Client: The target is carboxymethylenebutenolidase from Nocardia: MSDAAIVTEWIDLKVGESVMTAYAARPAEPGRYPGVVVAHEIYGLHGTARAAVERLASLGVVAVMPDLFHRADPRAELELHVDRDRGLELLRTLSRPGVVDDVSACLDELRRRDVVSLNMVGFSAGGHAAYYAATQLPLAATAAFYPGWLTDTDIPLSTPEPTVEATPGITGRVVLFFGGADPLIDAEARDELEEALSVNDIQHEIVVYQDAPHAFLFPGRESYRPEIAEDSWARLADLLRAG

The starting minibinder is: VYYLRSVPDDPNESDEDRARRKALQKRTYMRFVVLRKQLKDVKAAAGVPSSDDDAFASGTGADLSSDPSPAHKREMARLQRELNAGRALLRRWR

Co-folded model of the target and the binder:
Amino acid sequence: MSDAAIVTEWIDLKVGESVMTAYAARPAEPGRYPGVVVAHEIYGLHGTARAAVERLASLGVVAVMPDLFHRADPRAELELHVDRDRGLELLRTLSRPGVVDDVSACLDELRRRDVVSLNMVGFSAGGHAAYYAATQLPLAATAAFYPGWLTDTDIPLSTPEPTVEATPGITGRVVLFFGGADPLIDAEARDELEEALSVNDIQHEIVVYQDAPHAFLFPGRESYRPEIAEDSWARLADLLRAG
Amino acid sequence: VYYLRSVPDDPNESDEDRARRKALQKRTYMRFVVLRKQLKDVKAAAGVPSSDDDAFASGTGADLSSDPSPAHKREMARLQRELNAGRALLRRWR
Repeated sequence: MSDAAIVTEWIDLKVGESVMTAYAARPAEPGRYPGVVVAHEIYGLHGTARAAVERLASLGVVAVMPDLFHRADPRAELELHVDRDRGLELLRTLSRPGVVDDVSACLDELRRRDVVSLNMVGFSAGGHAAYYAATQLPLAATAAFYPGWLTDTDIPLSTPEPTVEATPGITGRVVLFFGGADPLIDAEARDELEEALSVNDIQHEIVVYQDAPHAFLFPGRESYRPEIAEDSWARLADLLRAG
Repeated sequence: VYYLRSVPDDPNESDEDRARRKALQKRTYMRFVVLRKQLKDVKAAAGVPSSDDDAFASGTGADLSSDPSPAHKREMARLQRELNAGRALLRRWR
């Protein structure tokens, strides 16, 4: 019951005067489903990112993943362990207005597909982008997996003030997934996110997997933790269905 | 030990007590935000980079100092103590 046949496609979306590629997937069975914008990692639209979009579709979601790097390196597909520095370079080309414009174009596409709700999910750097988009756009639910840099100004996307300070703008539900052993995101950062969400009365949940490292969700990496990944996918599915 | 979650409101709390608690939480959080900005400003004035990228970010002529003045050291320590105290207080509401 959890997986269904899907349709995948590459689409082009107008963003200002530019054209942004997006990877989309949906259930093959006709119906009205939740819509989700998917924000990729620093590795662009690589196979792992596309598999995540496909998995969402098999769970009964219309998913659209924008190429967030379209202004700097269109359709980039980067490899782990080889292209990390290039991925970090591309991350530094992202801007808050650019992310809002790219996500807005995806939301317009989802509206054209007659989805029942507008939601977002993001992974690592894409989790940061999803959190920021949630502070600016009318997302019913937002999930972010191990989002980095939310409480500091170490990347341009988190400037001039840390993205966590935009928390009051969130109008939907938020779920954050963290590894407790993540060397990139410490307990202080997670505590600050919890405080910001709580004092602003945001409906939220922060899930911490005590022994999980960064990037525990996707197969084919040393960091992969299959039981934790499956638990977090199930929680994501529940979040998206609750609308 | 899986989950760090917002604690639900206590259903036995009176409306007045809940409002008082939430007001205290918000005031404490707002002060925390101010203190963090003050600490960042003092670090910048002391020549202490906030990250590795800041150390390389521009071709400004500014010297990067690893050796803050005694006055800057005292102020950074004071702000850090206040941040830690604010964090501890907010943590009590979870």

Consultant: Every structure and effect on binding here is a computed prediction, presumably a reasonable guess, but not a measurement.

Client: What do the binder swaps Y2E and L4T do together?

Consultant: Predicted binding is essentially unchanged, so the starting design remains the parent sequence, the one on which the next mutant is built. Both swaps put more polar side chains on the binder's strand. Neither version can be placed reliably on the target, so there are no contacts to compare.

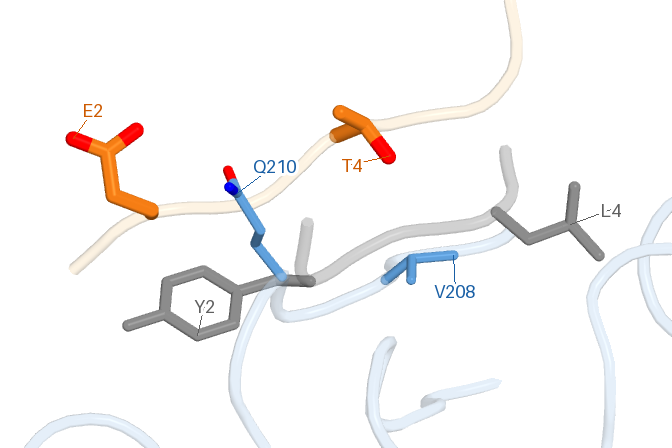
Y2E and L4T near target V208 and Q210, with the old binder laid onto the new pose, old side chains in gray, new ones in orange and target residues in blue. In every panel, a dashed line is a polar contact in that particular model; the text goes by what most predictions agree on, which may be fewer bonds.

Client: How about R36A in the binder's first helix, with D53N in its second?

Consultant: Predicted binding is reduced, and both are dropped. Each swap removes a charge, but without a dependable pose before or after, contacts cannot tell us which matters.

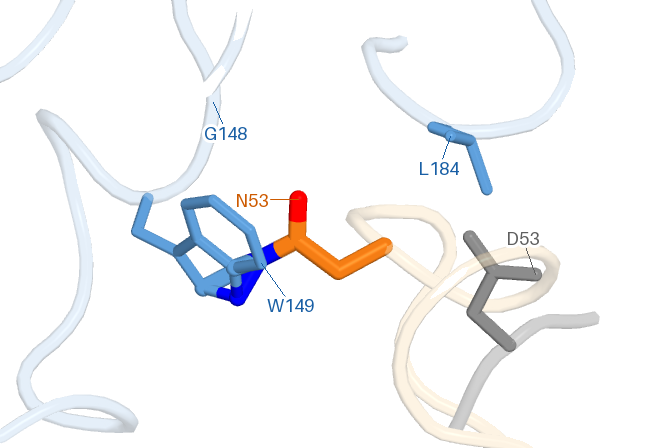
D53N near target G148, W149 and L184, with the old binder laid onto the new pose.

Client: And Y2W alone?

Consultant: This also reduces predicted binding, so Y2 stays. With the larger ring on its strand, the binder still has no clear placement, and the decline goes unexplained.

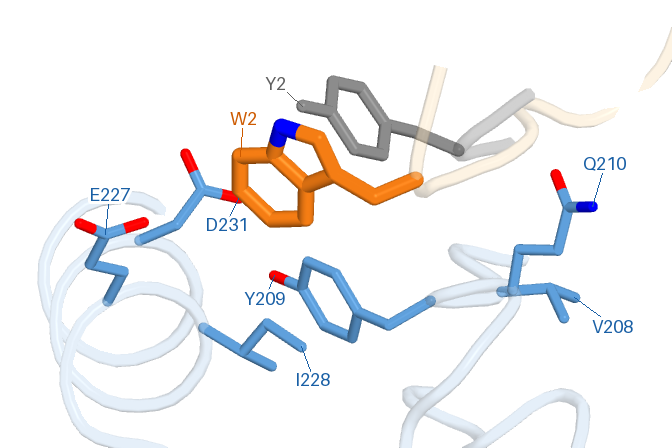
Y2W with target V208, Y209, Q210 and nearby residues.

Client: What happens with L4Y and F56R?

Consultant: The modelled interface improves, and this mutant becomes the parent sequence. A definite pose now appears. Binder Y4 makes a backbone hydrogen bond with target I206, strand to strand, while its side chain rests against E194 and I206 and hydrogen-bonds to D191. Binder R56, in the second helix, has no consistent partner. Even so, the swaps come together, and neither can take the credit alone.

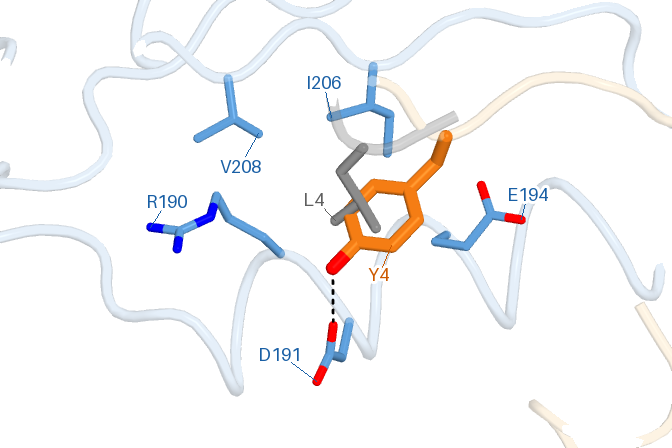
L4Y among target R190, D191, E194, I206 and V208.

Client: What about S6A with K26F?

Consultant: Predicted binding is sharply reduced, and neither is kept. In the parent sequence, S6, in the loop after the binder's strand, lies against target Q203 and hydrogen-bonds to the backbone of H204. Binder K26, in the first helix, leans on target V199. The mutant has no reliable pose. Losing the serine hydroxyl may matter, as may replacing a flexible lysine with a rigid ring.

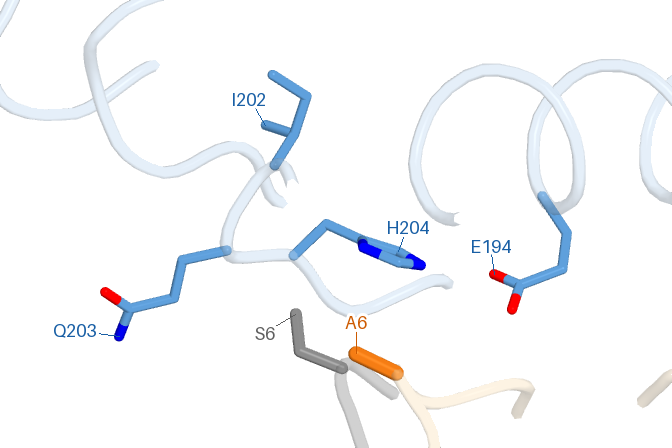
S6A beside target E194, I202, Q203 and H204.

Client: How does Y3I, on the strand, fare?

Consultant: Predicted binding is improved, and I3 joins the parent sequence. The tyrosine contacts target E205, V207 and R235, with a hydrogen bond to R235, whereas isoleucine keeps only V207. Hydrogen bonds from binder Y2 to target R190 and binder Y4 to target D191 also go, along with the salt bridge from binder K37 to target E165. These losses don't explain a gain. Perhaps a compact, strand-favoring side chain simply suits the nonpolar V207 better.

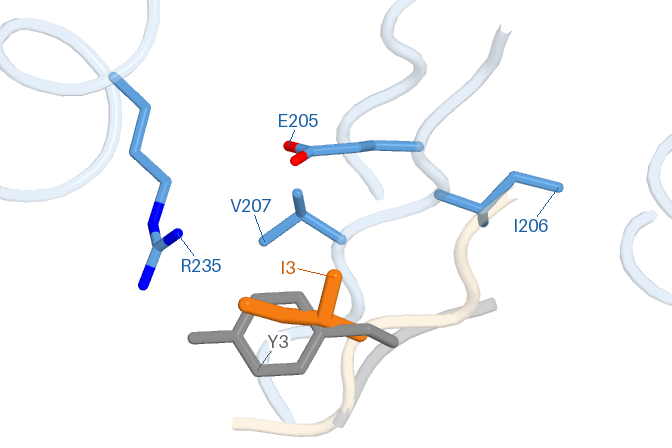
Y3I opposite target E205, I206, V207 and R235.

Client: And I3W at that same position?

Consultant: The modelled interface deteriorates badly, so I3 stays. Its contact with target V207 gives way to an uncertain placement of the whole binder. Taken with the tyrosine result, this suggests that large aromatic rings fit poorly here.

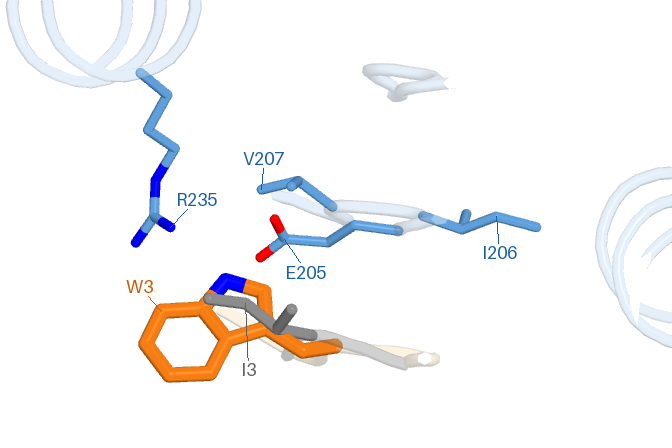
I3W with target E205, I206, V207 and R235.

Client: What does R87N do in the binder's third helix?

Consultant: It reduces predicted binding and is set aside. Arginine forms salt bridges with target E188 and E195, while the short, neutral asparagine only grazes E195. Binder R94 picks up a bridge to E195, but binder D53 comes near the like-charged target D154. This acidic patch seems to favor a long, positive side chain.

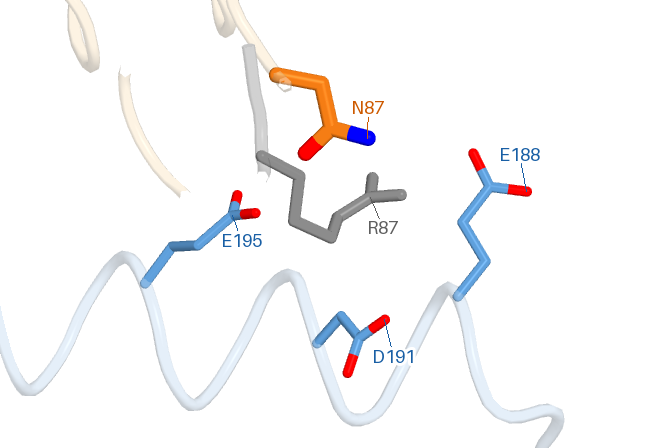
R87N facing target E188, D191 and E195.

Client: What about K40R in the first helix?

Consultant: The modelled interface improves, and R40 is carried forward. Lysine only brushes target D152, T153 and D154, whereas arginine settles against P162. Binder S50 also gains a hydrogen bond to target D154, and binder D54 no longer sits close to that negative charge. Since the swap preserves charge, arginine's reach and broad, flat tip may be what helps.

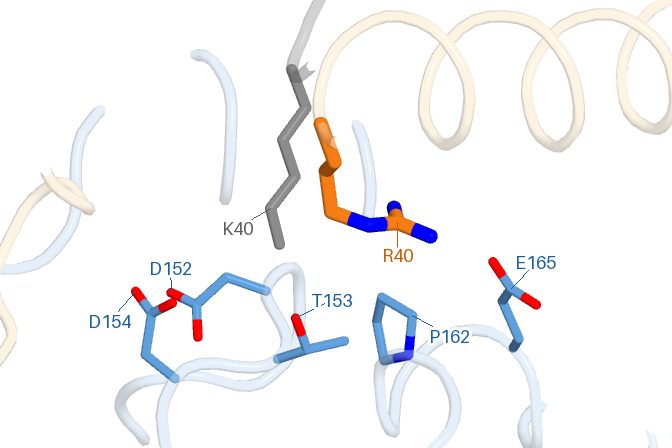
K40R near target D152, T153, D154, P162 and E165.

Client: And S51F in the second helix?

Consultant: Predicted binding is reduced, so the parent sequence keeps S51. Serine lightly touches target D152 and D154, and phenylalanine just skims D154. Elsewhere, binder F32 gains contact with target E192, but binder Y2, Y4 and Y29 lose contacts with target Q210, V208 and E195, respectively. A bulky, oily ring probably suits this acidic loop poorly and may shift the binder.

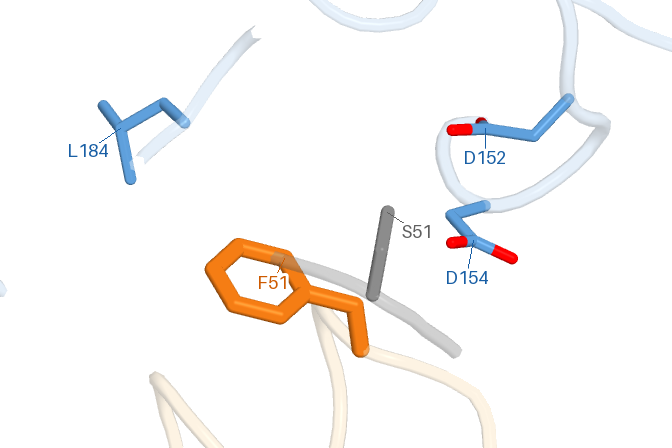
S51F beside target D152, D154 and L184.

Client: What comes of Y4L with Q25A?

Consultant: Predicted binding stays about level, and the parent sequence stands. Binder L4 retains the backbone bond to target I206, while side-chain packing moves from I206 and V208 to E194. In the binder's first helix, position 25 hardly reaches target V199 with either side chain. Binder Y2 trades its hydrogen bond to target Q210 for contact with V208, and binder R87 loses a salt bridge to target D191. The ring at position 4 appears dispensable here.

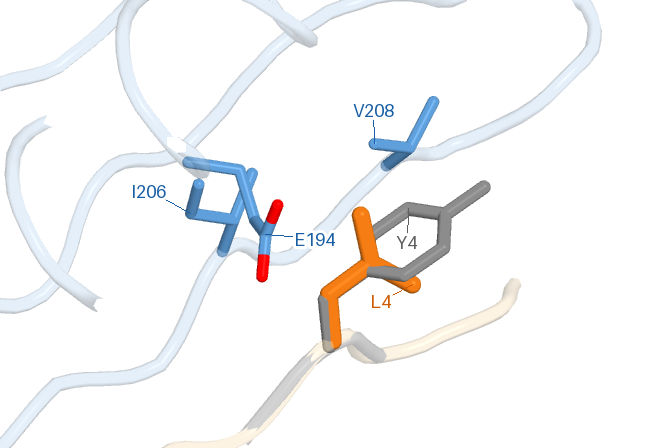
Y4L alongside target E194, I206 and V208.

Client: And Y4H with Y29E?

Consultant: There is a large drop in predicted binding, and both are discarded. In the parent sequence, Y4 lies on target I206 and V208, while Y29, in the binder's first helix, covers target E195, A196 and V199. The mutant cannot be placed with confidence. Glutamate at 29 would remove a broad packing surface and bring negative charge toward E195, a plausible cause, though the histidine may contribute too.

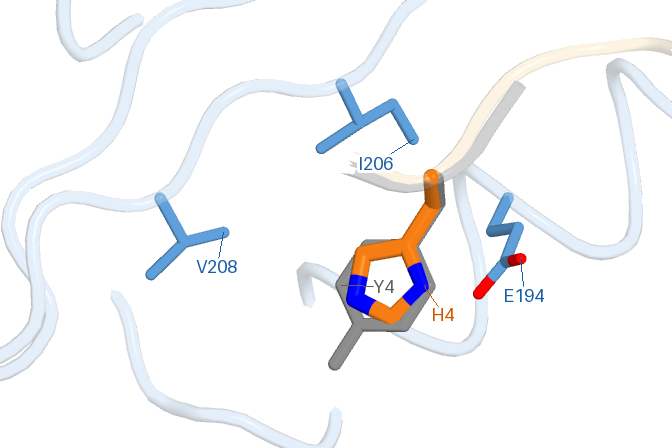
Y4H with target E194, I206 and V208.

Client: How does S6R do?

Consultant: The modelled interface deteriorates, so S6 is retained. Serine nestles against target Q203 and H204, bonding to the H204 backbone through both its own backbone and its hydroxyl. Arginine gives all this up and lies against target D201. Binder R5 is no longer near the like-charged target R235, but that apparently doesn't compensate. Both mutants at position 6 are consistent with a preference for a small hydrogen-bonding residue.

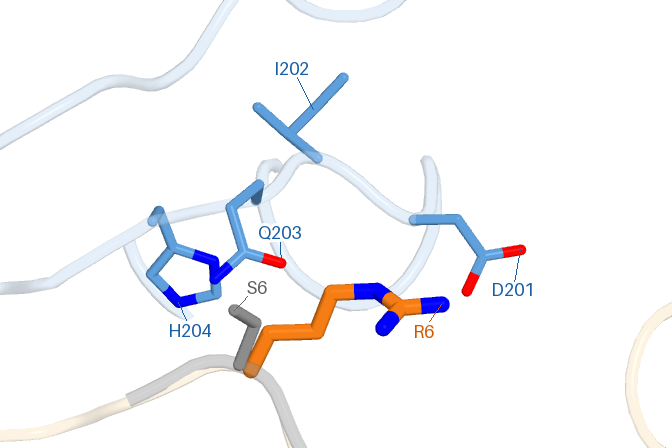
S6R near target D201, I202, Q203 and H204.

Client: What about F32M with S58Y?

Consultant: Together they improve predicted binding and enter the parent sequence. In a binder loop, S58 has no lasting target contact, while tyrosine reaches target L88. In the first helix, methionine touches target E195 more lightly than phenylalanine does, and neighboring binder V33 gains contact with target E165. The new ring-against-leucine packing could explain the gain, but neither swap is tested alone.

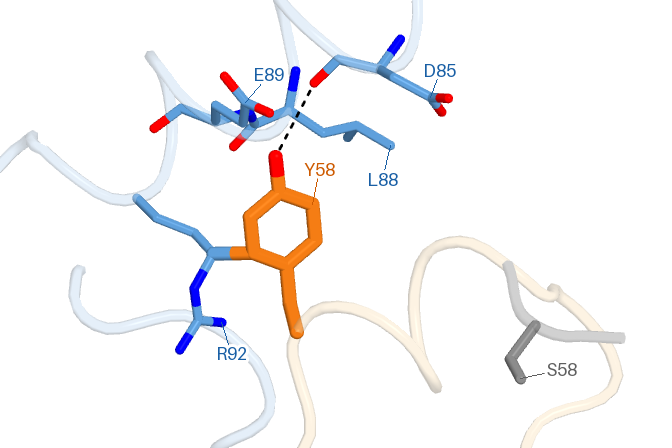
S58Y near target D85, L88, E89 and R92, with the old binder laid onto the new pose.

Client: What happens when Y4L is paired with D54I?

Consultant: Predicted binding is improved, making this mutant the parent sequence. Binder L4 again keeps the backbone bond to target I206 and rests on E194. In the second helix, binder D54 sits near the like-charged target D85, while isoleucine carries no charge and lightly meets target P183 and L184. Binder Y2 and R40 gain packing with target V208 and D152, respectively, and binder S51 gains a hydrogen bond to target W149. Since the earlier mutant with Y4L comes out level, relief of repulsion at 54 is a reasonable inference, though it isn't isolated.

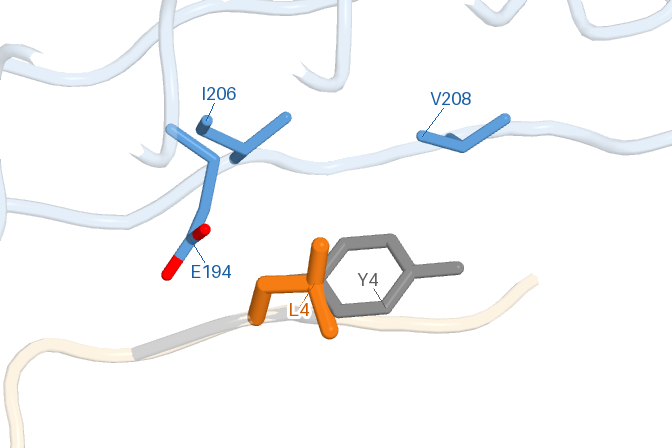
Y4L next to target E194, I206 and V208.

Client: And I3L with Y58L?

Consultant: Predicted binding is about the same, so neither is adopted. Binder I3 now contacts target E205 and V207, and leucine keeps V207. Binder Y58 now lies against target R84, P183 and L184, while leucine meets P183 and H214. Binder I54 and R56 add packing with target P183 and L88, respectively. Both sites seem to tolerate leucine, although opposing effects could be cancelling.

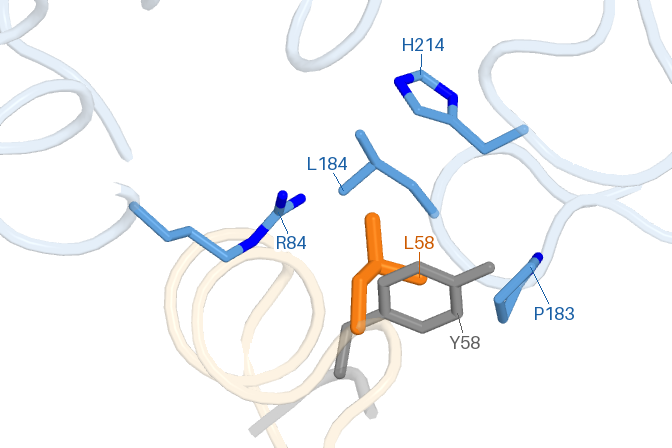
Y58L among target R84, P183, L184 and H214.

Client: Which design comes out best overall?

Consultant: The one carrying Y3I, F32M, K40R, D54I, F56R and S58Y, with position 4 back at leucine. Its predicted binding is greatly improved over the start, and its interface is modelled with confidence. The sequence is: VYILRSVPDDPNESDEDRARRKALQKRTYMRMVVLRKQLRDVKAAAGVPSSDDIARAYGTGADLSSDPSPAHKREMARLQRELNAGRALLRRWR

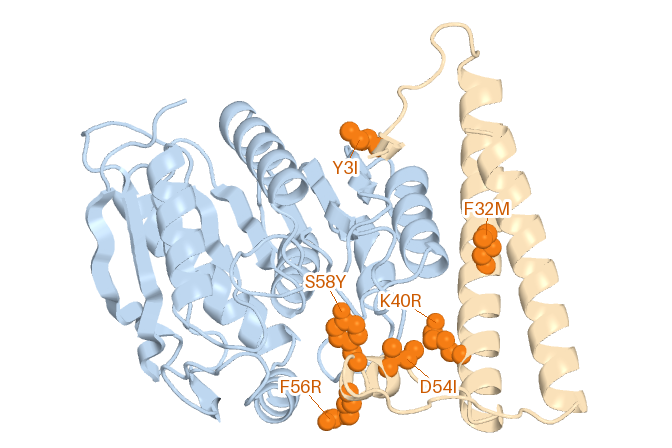
The whole final complex, with the target in pale blue, the binder in pale orange and side chains that differ from the start as orange spheres.

Client: So what does this target want from a binder?

Consultant: The predictions favor a strand running along the target's own, with binder positions 2, 4 and 6 making backbone bonds to target V208, I206 and H204. Position 3 does best with an aliphatic side chain against target V207, position 4 accepts leucine or tyrosine, and position 6 favors serine.

They also favor positive charge facing the acidic target residues E188, D191, E192, E194 and E195. Binder R36, R87, R91 and R94 supply it, though only R87 is tested alone. Nearby, binder Y29 and K26 cover target V199. Along the target's loops, the preferred design has arginine at 40 against P162, a small polar serine at 51 by W149, D152 and D154, and uncharged, largely hydrophobic side chains at 54 and 58 near P183.

The predictions argue against large aromatics at binder positions 3 and 51, arginine at 6 and a short neutral residue at 87. More tentatively, since the evidence comes from paired swaps, they also disfavor acidic side chains at 29 and 54, where the target is already negative.